# Mutating a minibinder against a Gemmataceae PepSY domain-containing protein

The starting design is a 92-residue minibinder that lays its β-strands and loops across a PepSY domain-containing protein from a Gemmataceae bacterium. All structures and changes in binding described here are computed, not measured.

Target sequence: MASVTLEEMQQDDLVMSVARALALANEAAITQGTDPAASLVTITEETPPTGRAWRINYGPREYVNRRGGDLIVVVDERSGDVLRVLRGQ

Starting binder sequence: SDPYYEKPEIQTADVNGDRYLVIARRRKSDGNIKLAVVKIDKAGFIIPGTYVSTILKNEPKAVYKNKEFGLVIVVEPADDGKSLKVTVYPLN

The two are predicted to dock like this:
Amino acid sequence: MASVTLEEMQQDDLVMSVARALALANEAAITQGTDPAASLVTITEETPPTGRAWRINYGPREYVNRRGGDLIVVVDERSGDVLRVLRGQ
Amino acid sequence: SDPYYEKPEIQTADVNGDRYLVIARRRKSDGNIKLAVVKIDKAGFIIPGTYVSTILKNEPKAVYKNKEFGLVIVVEPADDGKSLKVTVYPLN
Repeated sequence: MASVTLEEMQQDDLVMSVARALALANEAAITQGTDPAASLVTITEETPPTGRAWRINYGPREYVNRRGGDLIVVVDERSGDVLRVLRGQ
Repeated sequence: SDPYYEKPEIQTADVNGDRYLVIARRRKSDGNIKLAVVKIDKAGFIIPGTYVSTILKNEPKAVYKNKEFGLVIVVEPADDGKSLKVTVYPLN
């Protein structure tokens, strides 16, 4: 007998929420001229007053001795809206 | 804030030509790590049937090996002492 706890249900929702945000952010990145497949993609949680958002950072995949210039896309979890698009400087 | 888990550590990793979404969270009750791994396509969509979830014991360096994906995931405390550091390697 398999059981699903509230703990397990919350993990599944998180994975789906992040994946949705990532797909939306990738569309925005392509529009900005950044190829997600060629990027090191890191994701952090933001908790602004309007609700949880996912901050997706597109950086270089290899070590470079250059400054920032990573693309940052912030996606609202609930609406899927892109809240911000930033370059590292 | 989540009543069961600390803030998640989330990243993508490229292993053997495939891209994975990796999510690690420390469980508040016992400090163990809930680890989720799933394949994603180039657009970022989850590839059906590739989701894996497991619990790693609360150790200074927790190791997860997956022969089907051909990867090893190491989870350890980050330098800030508050978050997790997740590193993904190909499995030889």

The binder's first strand runs beside a target strand, with Ile10 against the target's Val18, Ile43 and Trp54, and Thr12 against its Val41. From the second strand, Leu21 and Ile23 cover the target's helical Val15, Val18 and Ala19. Binder loops add Phe45, Ile46 and Tyr51 along that helical face. This design is the first running best.

## Arg25Pro

Arg25, on the binder's second strand, rests against the target's Leu14. With proline here, predicted affinity is about the same, and the mutation is not kept. Proline still reaches Leu14, while the binder's Asp2 and Tyr5 gain hydrogen bonds to the target's Gln10 and Glu7 backbone, respectively, perhaps offsetting any cost.

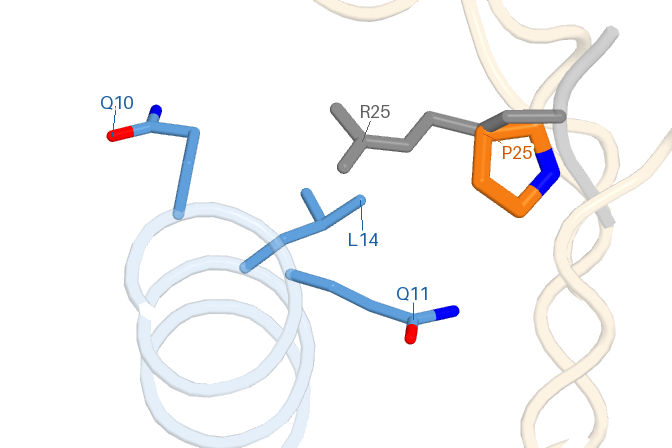
Arg25Pro near the target's Gln10, Gln11 and Leu14, with the old side chain gray, the new one orange and target residues blue. Here and below, any dashes link polar atoms that lie close in one sampled model; the text goes by what most predictions agree on, which may be fewer bonds.

## Gln11Leu

The binder's Gln11, on the first strand, has no lasting contact with the target. The leucine variant ranks about level and is set aside. Leucine finds no partner either, so its extra hydrophobicity probably goes unused.

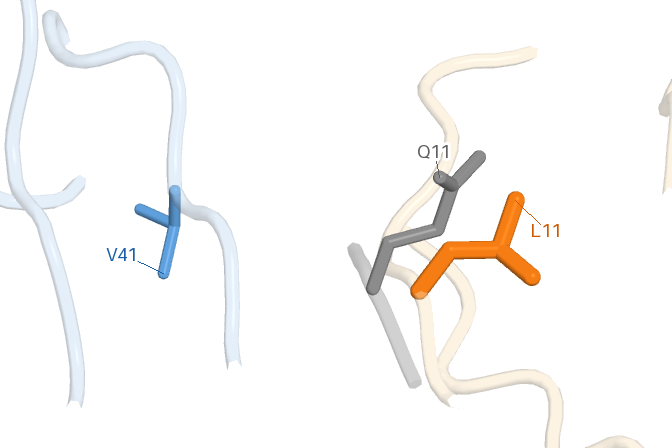
Gln11Leu beside the target's Val41.

## Ile10Lys and Ile46Ser

The binder's Ile10 sits among the target's Val18, Ile43 and Trp54, and its loop residue Ile46 covers the target's Met16 and Ala19. Predicted affinity is far lower with both replaced, and the pair is dropped. The binder can no longer be placed reliably on the target. Putting a charge and a small hydroxyl against nonpolar patches is the likely trouble, though their shares cannot be separated.

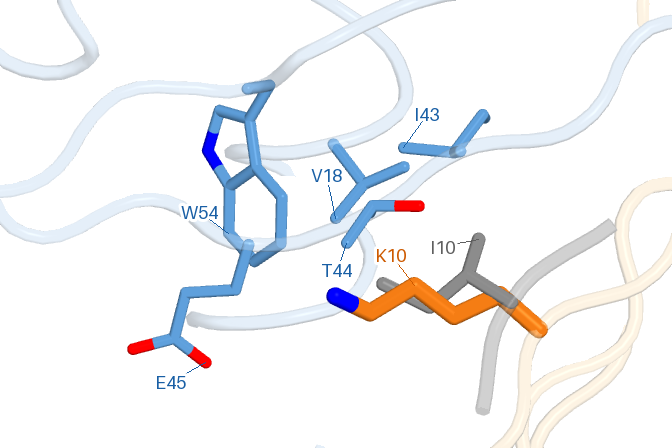
Ile10Lys with the target's Val18, Ile43, Thr44, Glu45 and Trp54.

## Ile55Thr

Ile55 lies on the binder's fourth strand, away from the target. Predicted affinity increases with threonine, and this design becomes the running best. Threonine makes no lasting target contact either, so the interface does not explain the gain. It keeps the β-branching that suits strands while adding polarity, which may benefit the binder itself.

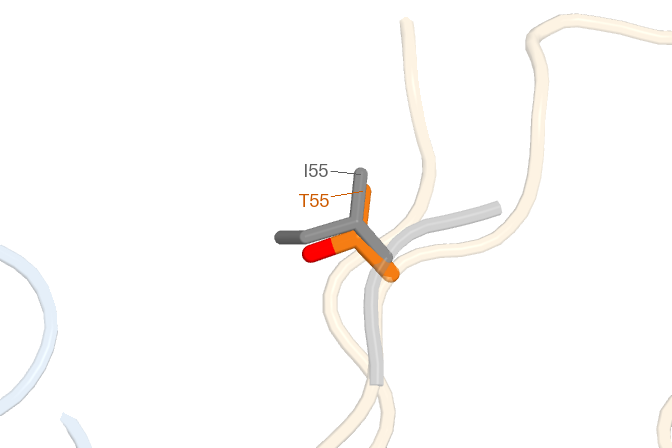
Ile55Thr, with no target residue close enough to draw.

## Leu35Phe

Leu35, on the binder's third strand, only grazes the target's Gln11. Phenylalanine leaves predicted affinity essentially unchanged and is not retained. The ring is just as peripheral, so the added bulk seems to buy nothing.

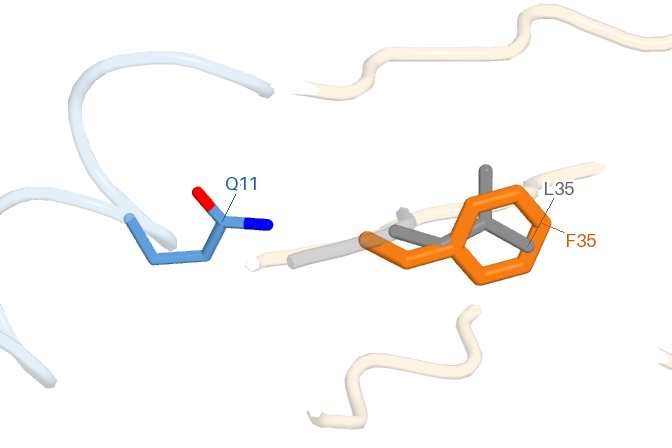
Leu35Phe near the target's Gln11.

## Asp2Tyr

Asp2, in the binder's N-terminal loop, brushes the target's Gln10. The tyrosine variant is expected to be a weaker binder and is discarded. Yet tyrosine lies against the target's Glu45 and hydrogen-bonds to it. These contacts do not account for the loss, and they show that a new interaction need not be a net gain.

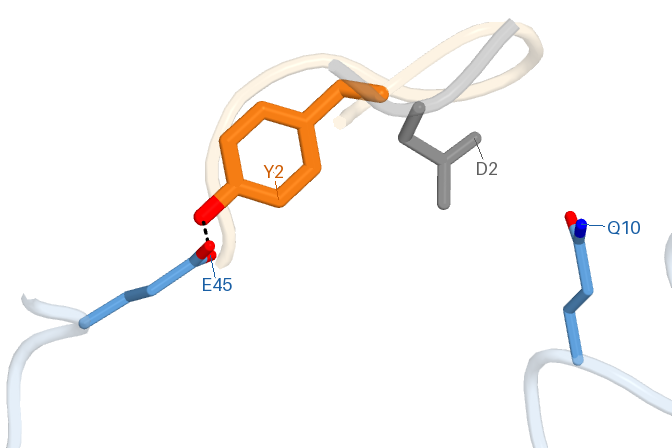
Asp2Tyr with the target's Gln10 and Glu45.

## Lys7Phe and Gln11Leu

The binder's loop residue Lys7 lies against the target's Glu45, and its Gln11 now skims the target's Val41 and Thr42. The double mutant ranks worse, so neither change stays. Phenylalanine loses Glu45, leucine remains marginal, and the binder's Tyr4 leaves the target's Gln10. Since Gln11Leu was neutral in the starting design, suspicion falls on removing a positive charge beside a glutamate.

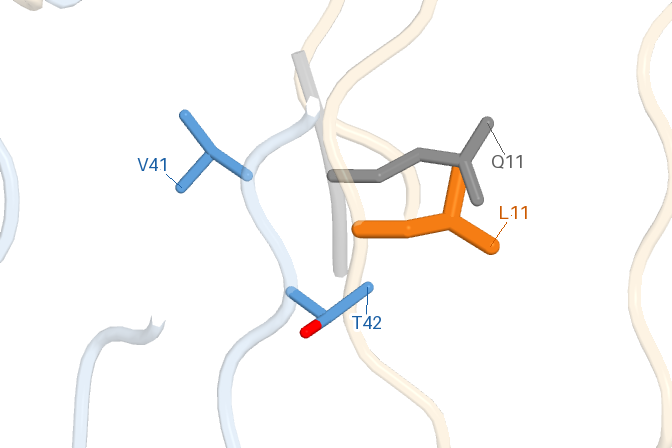
Gln11Leu beside the target's Val41 and Thr42.

## Lys34Gln

In the running best, Lys34 on the binder's third strand forms a salt bridge with the target's Glu8 and leans on its Gln11. Predicted affinity decreases with glutamine, so lysine stays. Glutamine preserves the Gln11 contact but cannot form the salt bridge, which suggests that charge matters beside this acidic stretch of helix.

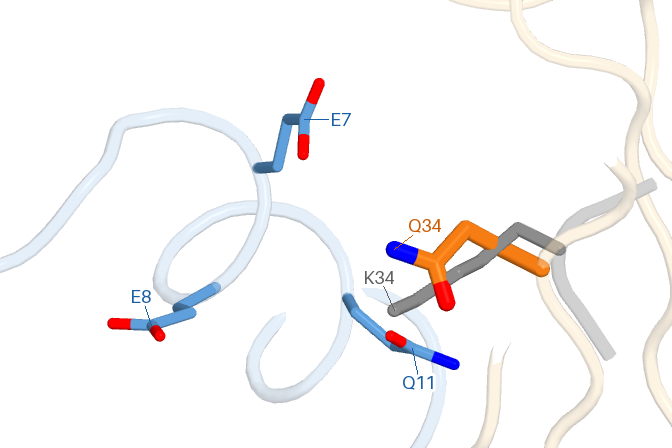
Lys34Gln with the target's Glu7, Glu8 and Gln11.

## Asn32Asp

Asn32, also on the binder's third strand, does not engage the target. Aspartate makes no appreciable difference to predicted affinity and is not adopted. It too stays clear of the target, and the binder's Tyr4 loses contact with the target's Gln10 at no evident cost.

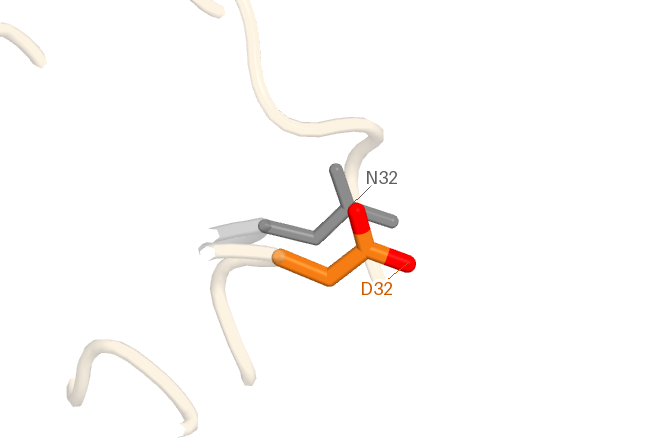
Asn32Asp, with no target residue within drawing range.

## Tyr5His and Arg25Lys

The binder's Tyr5 lies against the target's Glu7, while its Arg25 hydrogen-bonds to the target's Gln11 and touches Leu14. Predicted affinity is lower for this pair, which is rejected. Histidine loses Glu7, and lysine only brushes Gln11.

Farther off, the binder's Ile10 and Thr12 lose their backbone pairing with the target's Ile43 and Val41, and its Arg19 loses a hydrogen bond to the target's Ala37. The binder's Ile23 and Lys42 pick up the target's Leu14 and Ala37, apparently without compensating. Neither mutation can be blamed alone, especially as proline was tolerated at position 25.

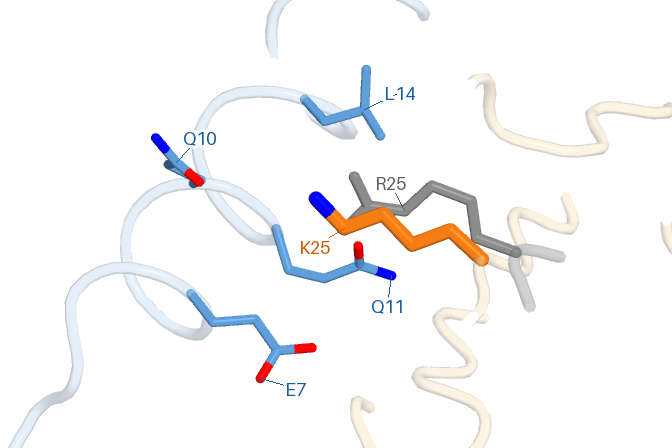
Arg25Lys among the target's Glu7, Gln10, Gln11 and Leu14.

## Phe45His

Phe45, in a binder loop, covers the target's helical Ala23. The histidine variant is expected to be a stronger binder and takes over as the running best, carrying Thr55 with it. Histidine hardly reaches Ala23, so added contact is not the explanation. Alanine offers little surface to bury a phenyl ring, and a smaller, more polar ring may sit more comfortably there.

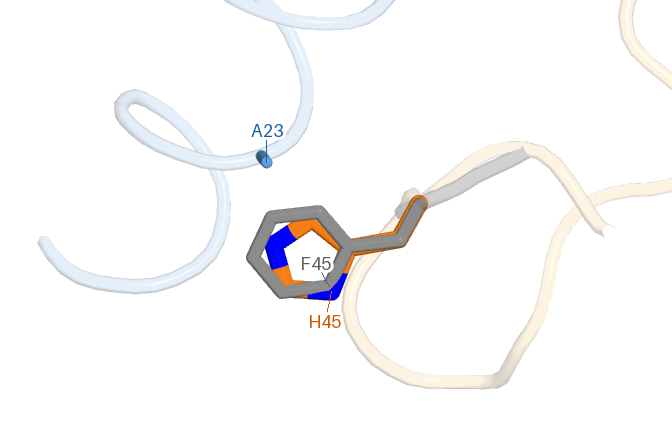
Phe45His next to the target's Ala23.

## Leu21Pro

Leu21, on the binder's second strand, presses against the target's Val18 and Ala19. With proline, predicted affinity decreases sharply, and leucine is kept. Proline loses both contacts, although the binder's Pro8 gains one with the target's Leu14. The substitution removes central hydrophobic packing and a backbone amide hydrogen, so it probably damages both the interface and the binder's sheet.

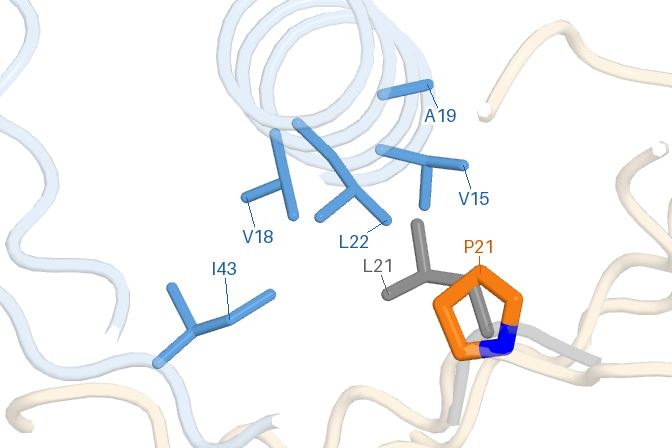
Leu21Pro facing the target's Val15, Val18, Ala19, Leu22 and Ile43.

## Ile10Leu

The binder's Ile10 contacts the target's Val18, Ile43 and Trp54, and pairs its backbone with Ile43. Leucine ranks worse and is not carried forward. It reaches the same side chains, but the backbone bonds to the target's Ile43 and, from the binder's Thr12, to Val41 disappear.

The binder's Gln11 and Arg19 also ease off the target's Thr42 and Ala37, while its Pro8 and His45 settle against the target's Leu14 and Ala23. Leucine has the same volume but branches differently, so isoleucine's shape probably helps hold the strands together.

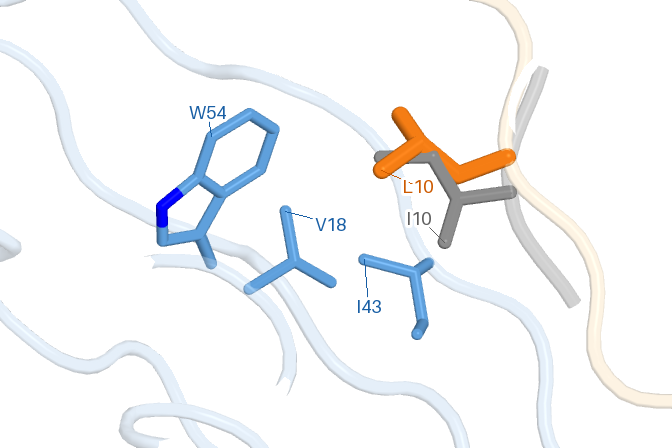
Ile10Leu against the target's Val18, Ile43 and Trp54.

## Arg27Asn

Arg27, on the binder's second strand, forms a salt bridge with the target's Glu7. Predicted affinity holds roughly steady with asparagine, and the running best stands. The bridge is gone with nothing in its place, so it seems to contribute little, as is common for solvent-exposed ion pairs.

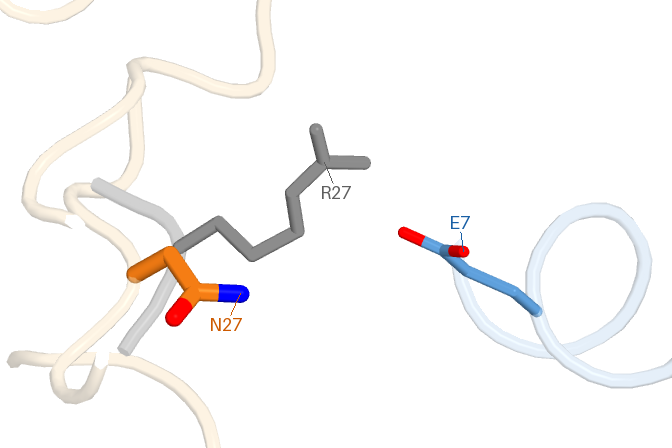
Arg27Asn near the target's Glu7.

## Gln11Arg and Asn32Asp

The binder's Gln11 now touches the target's Thr42, while its Asn32 remains out of contact. Predicted affinity is higher with the pair, which joins Thr55 and His45 in the new running best. Arginine lightly skirts the target's Leu40, Val41 and Thr42, and aspartate has no target partner. The neutral result for Asn32Asp hints at a role for arginine, but that came on an earlier background and arginine is never tested alone. The contacts offer no clear explanation.

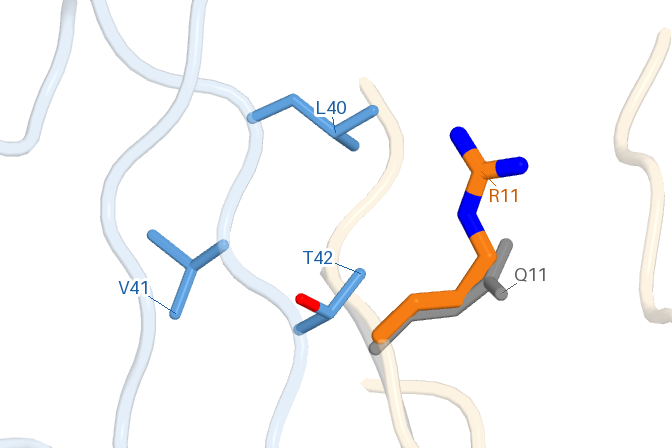
Gln11Arg alongside the target's Leu40, Val41 and Thr42.

## Ile10Val and Lys42Val

The binder's Ile10 bridges the target's Val18, Ile43 and Trp54, while its loop residue Lys42 just reaches the target's Asn26. This design is expected to be a much weaker binder and is abandoned. Val10 keeps Ile43 and Trp54 but loses Val18 and the backbone bond to Ile43. Val42 meets the target's Ala37, and the binder's Lys7 and Ile23 gain the target's Glu45 and Leu14. An underfilled pocket would fit the other results at position 10, but Lys42Val may share the blame.

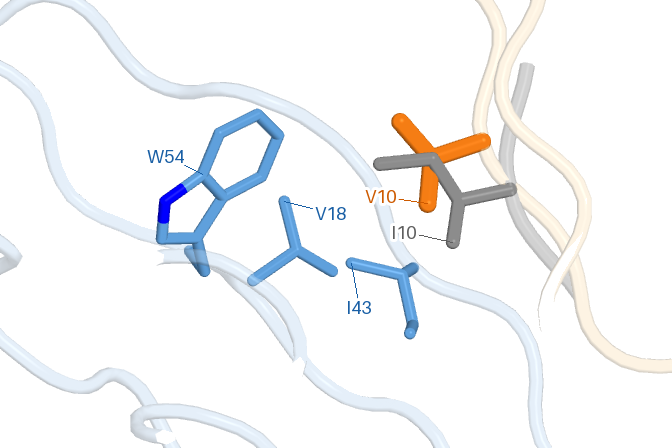
Ile10Val with the target's Val18, Ile43 and Trp54.

## Arg19Lys

Arg19, on the binder's second strand, lies against the target's Ala37 and hydrogen-bonds to the loop backbone at Pro36, Ala37 and Ser39, despite the target's nearby Arg61. Lysine lowers predicted affinity, so arginine remains. Those loop contacts vanish while the like-charge neighbor persists. The binder's Thr12 also loses its hydrogen bonds to the target's Val41, though its Ile23 gains the target's Leu14. A guanidinium can serve several carbonyls at once in a way that lysine's amine apparently cannot match here.

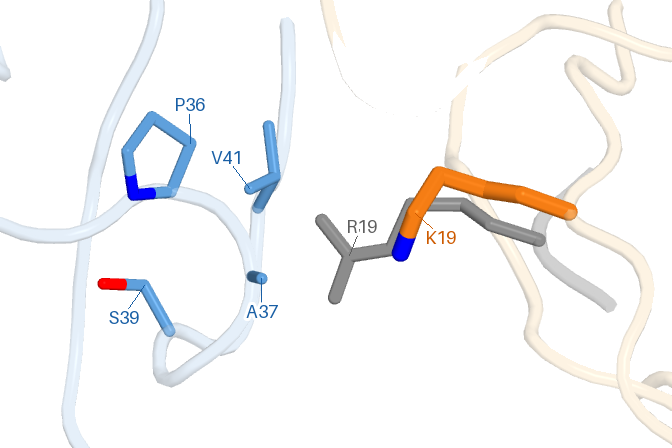
Arg19Lys by the target's Pro36, Ala37, Ser39 and Val41.

## Ile40Trp

Ile40, on the binder's third strand, makes only glancing contact with the target's Leu22. Tryptophan ranks far worse and is not kept. The indole lodges against the target's Leu22 and Val41, but the binder shifts. Its Pro8 trades the target's Trp54 for Leu14, and its Ile10 and Thr12 lose their backbone pairing. The ring probably acts as a wedge, prying the strands apart.

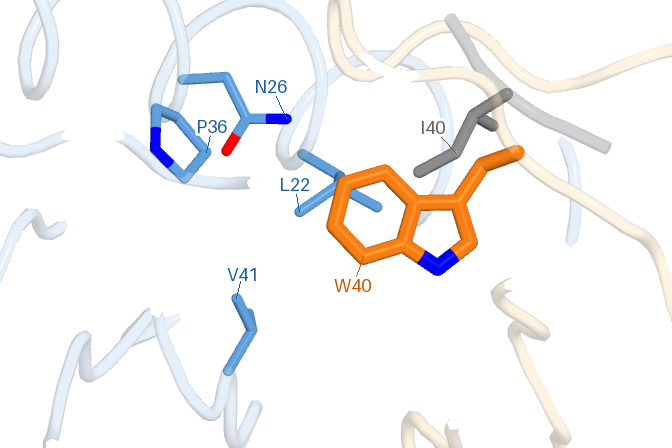
Ile40Trp among the target's Leu22, Asn26, Pro36 and Val41.

## The overall best design

The best design carries Gln11Arg, Asn32Asp, Phe45His and Ile55Thr. Its predicted affinity is far higher than that of the start, and its interface is modelled with confidence.

Final binder sequence: SDPYYEKPEIRTADVNGDRYLVIARRRKSDGDIKLAVVKIDKAGHIIPGTYVSTTLKNEPKAVYKNKEFGLVIVVEPADDGKSLKVTVYPLN

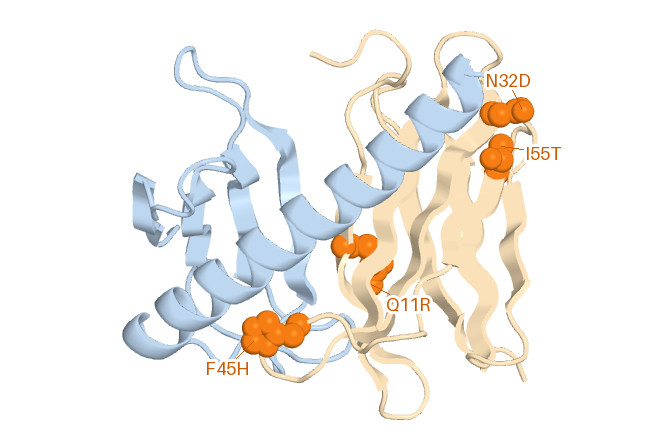
The final complex, with the target pale blue, the binder pale orange and side chains that differ from the start as orange spheres.

## What this target wants from a binder

The predictions favor a hydrophobic center beside an intact strand pairing. Binder position 10 does best with isoleucine, spanning the target's Val18, Ile43 and Trp54, while the backbone at positions 10 and 12 pairs with the target's Ile43 and Val41. Leu21, Ile23 and Ile46 supply aliphatic cover for the target's Val15, Met16, Val18 and Ala19, though only Leu21 is probed on its own.

Around that center, the predictions favor arginine at binder position 19 for the target's loop backbone, and lysine at 34 near its acidic helix. The binder's Asp14 pairs with the target's Arg61 and its Tyr51 hydrogen-bonds to the target's Asp12, but neither is varied. The modelled gains come from polar substitutions at the rim or outside the interface, for reasons the contacts leave open.

The changes to avoid, by these predictions, are proline at binder position 21, a bulky ring at 40, tyrosine at 2, and even conservative swaps at 10 or 19. Extra contacts are a poor guide on their own, and every design that loses the backbone pairing ranks worse.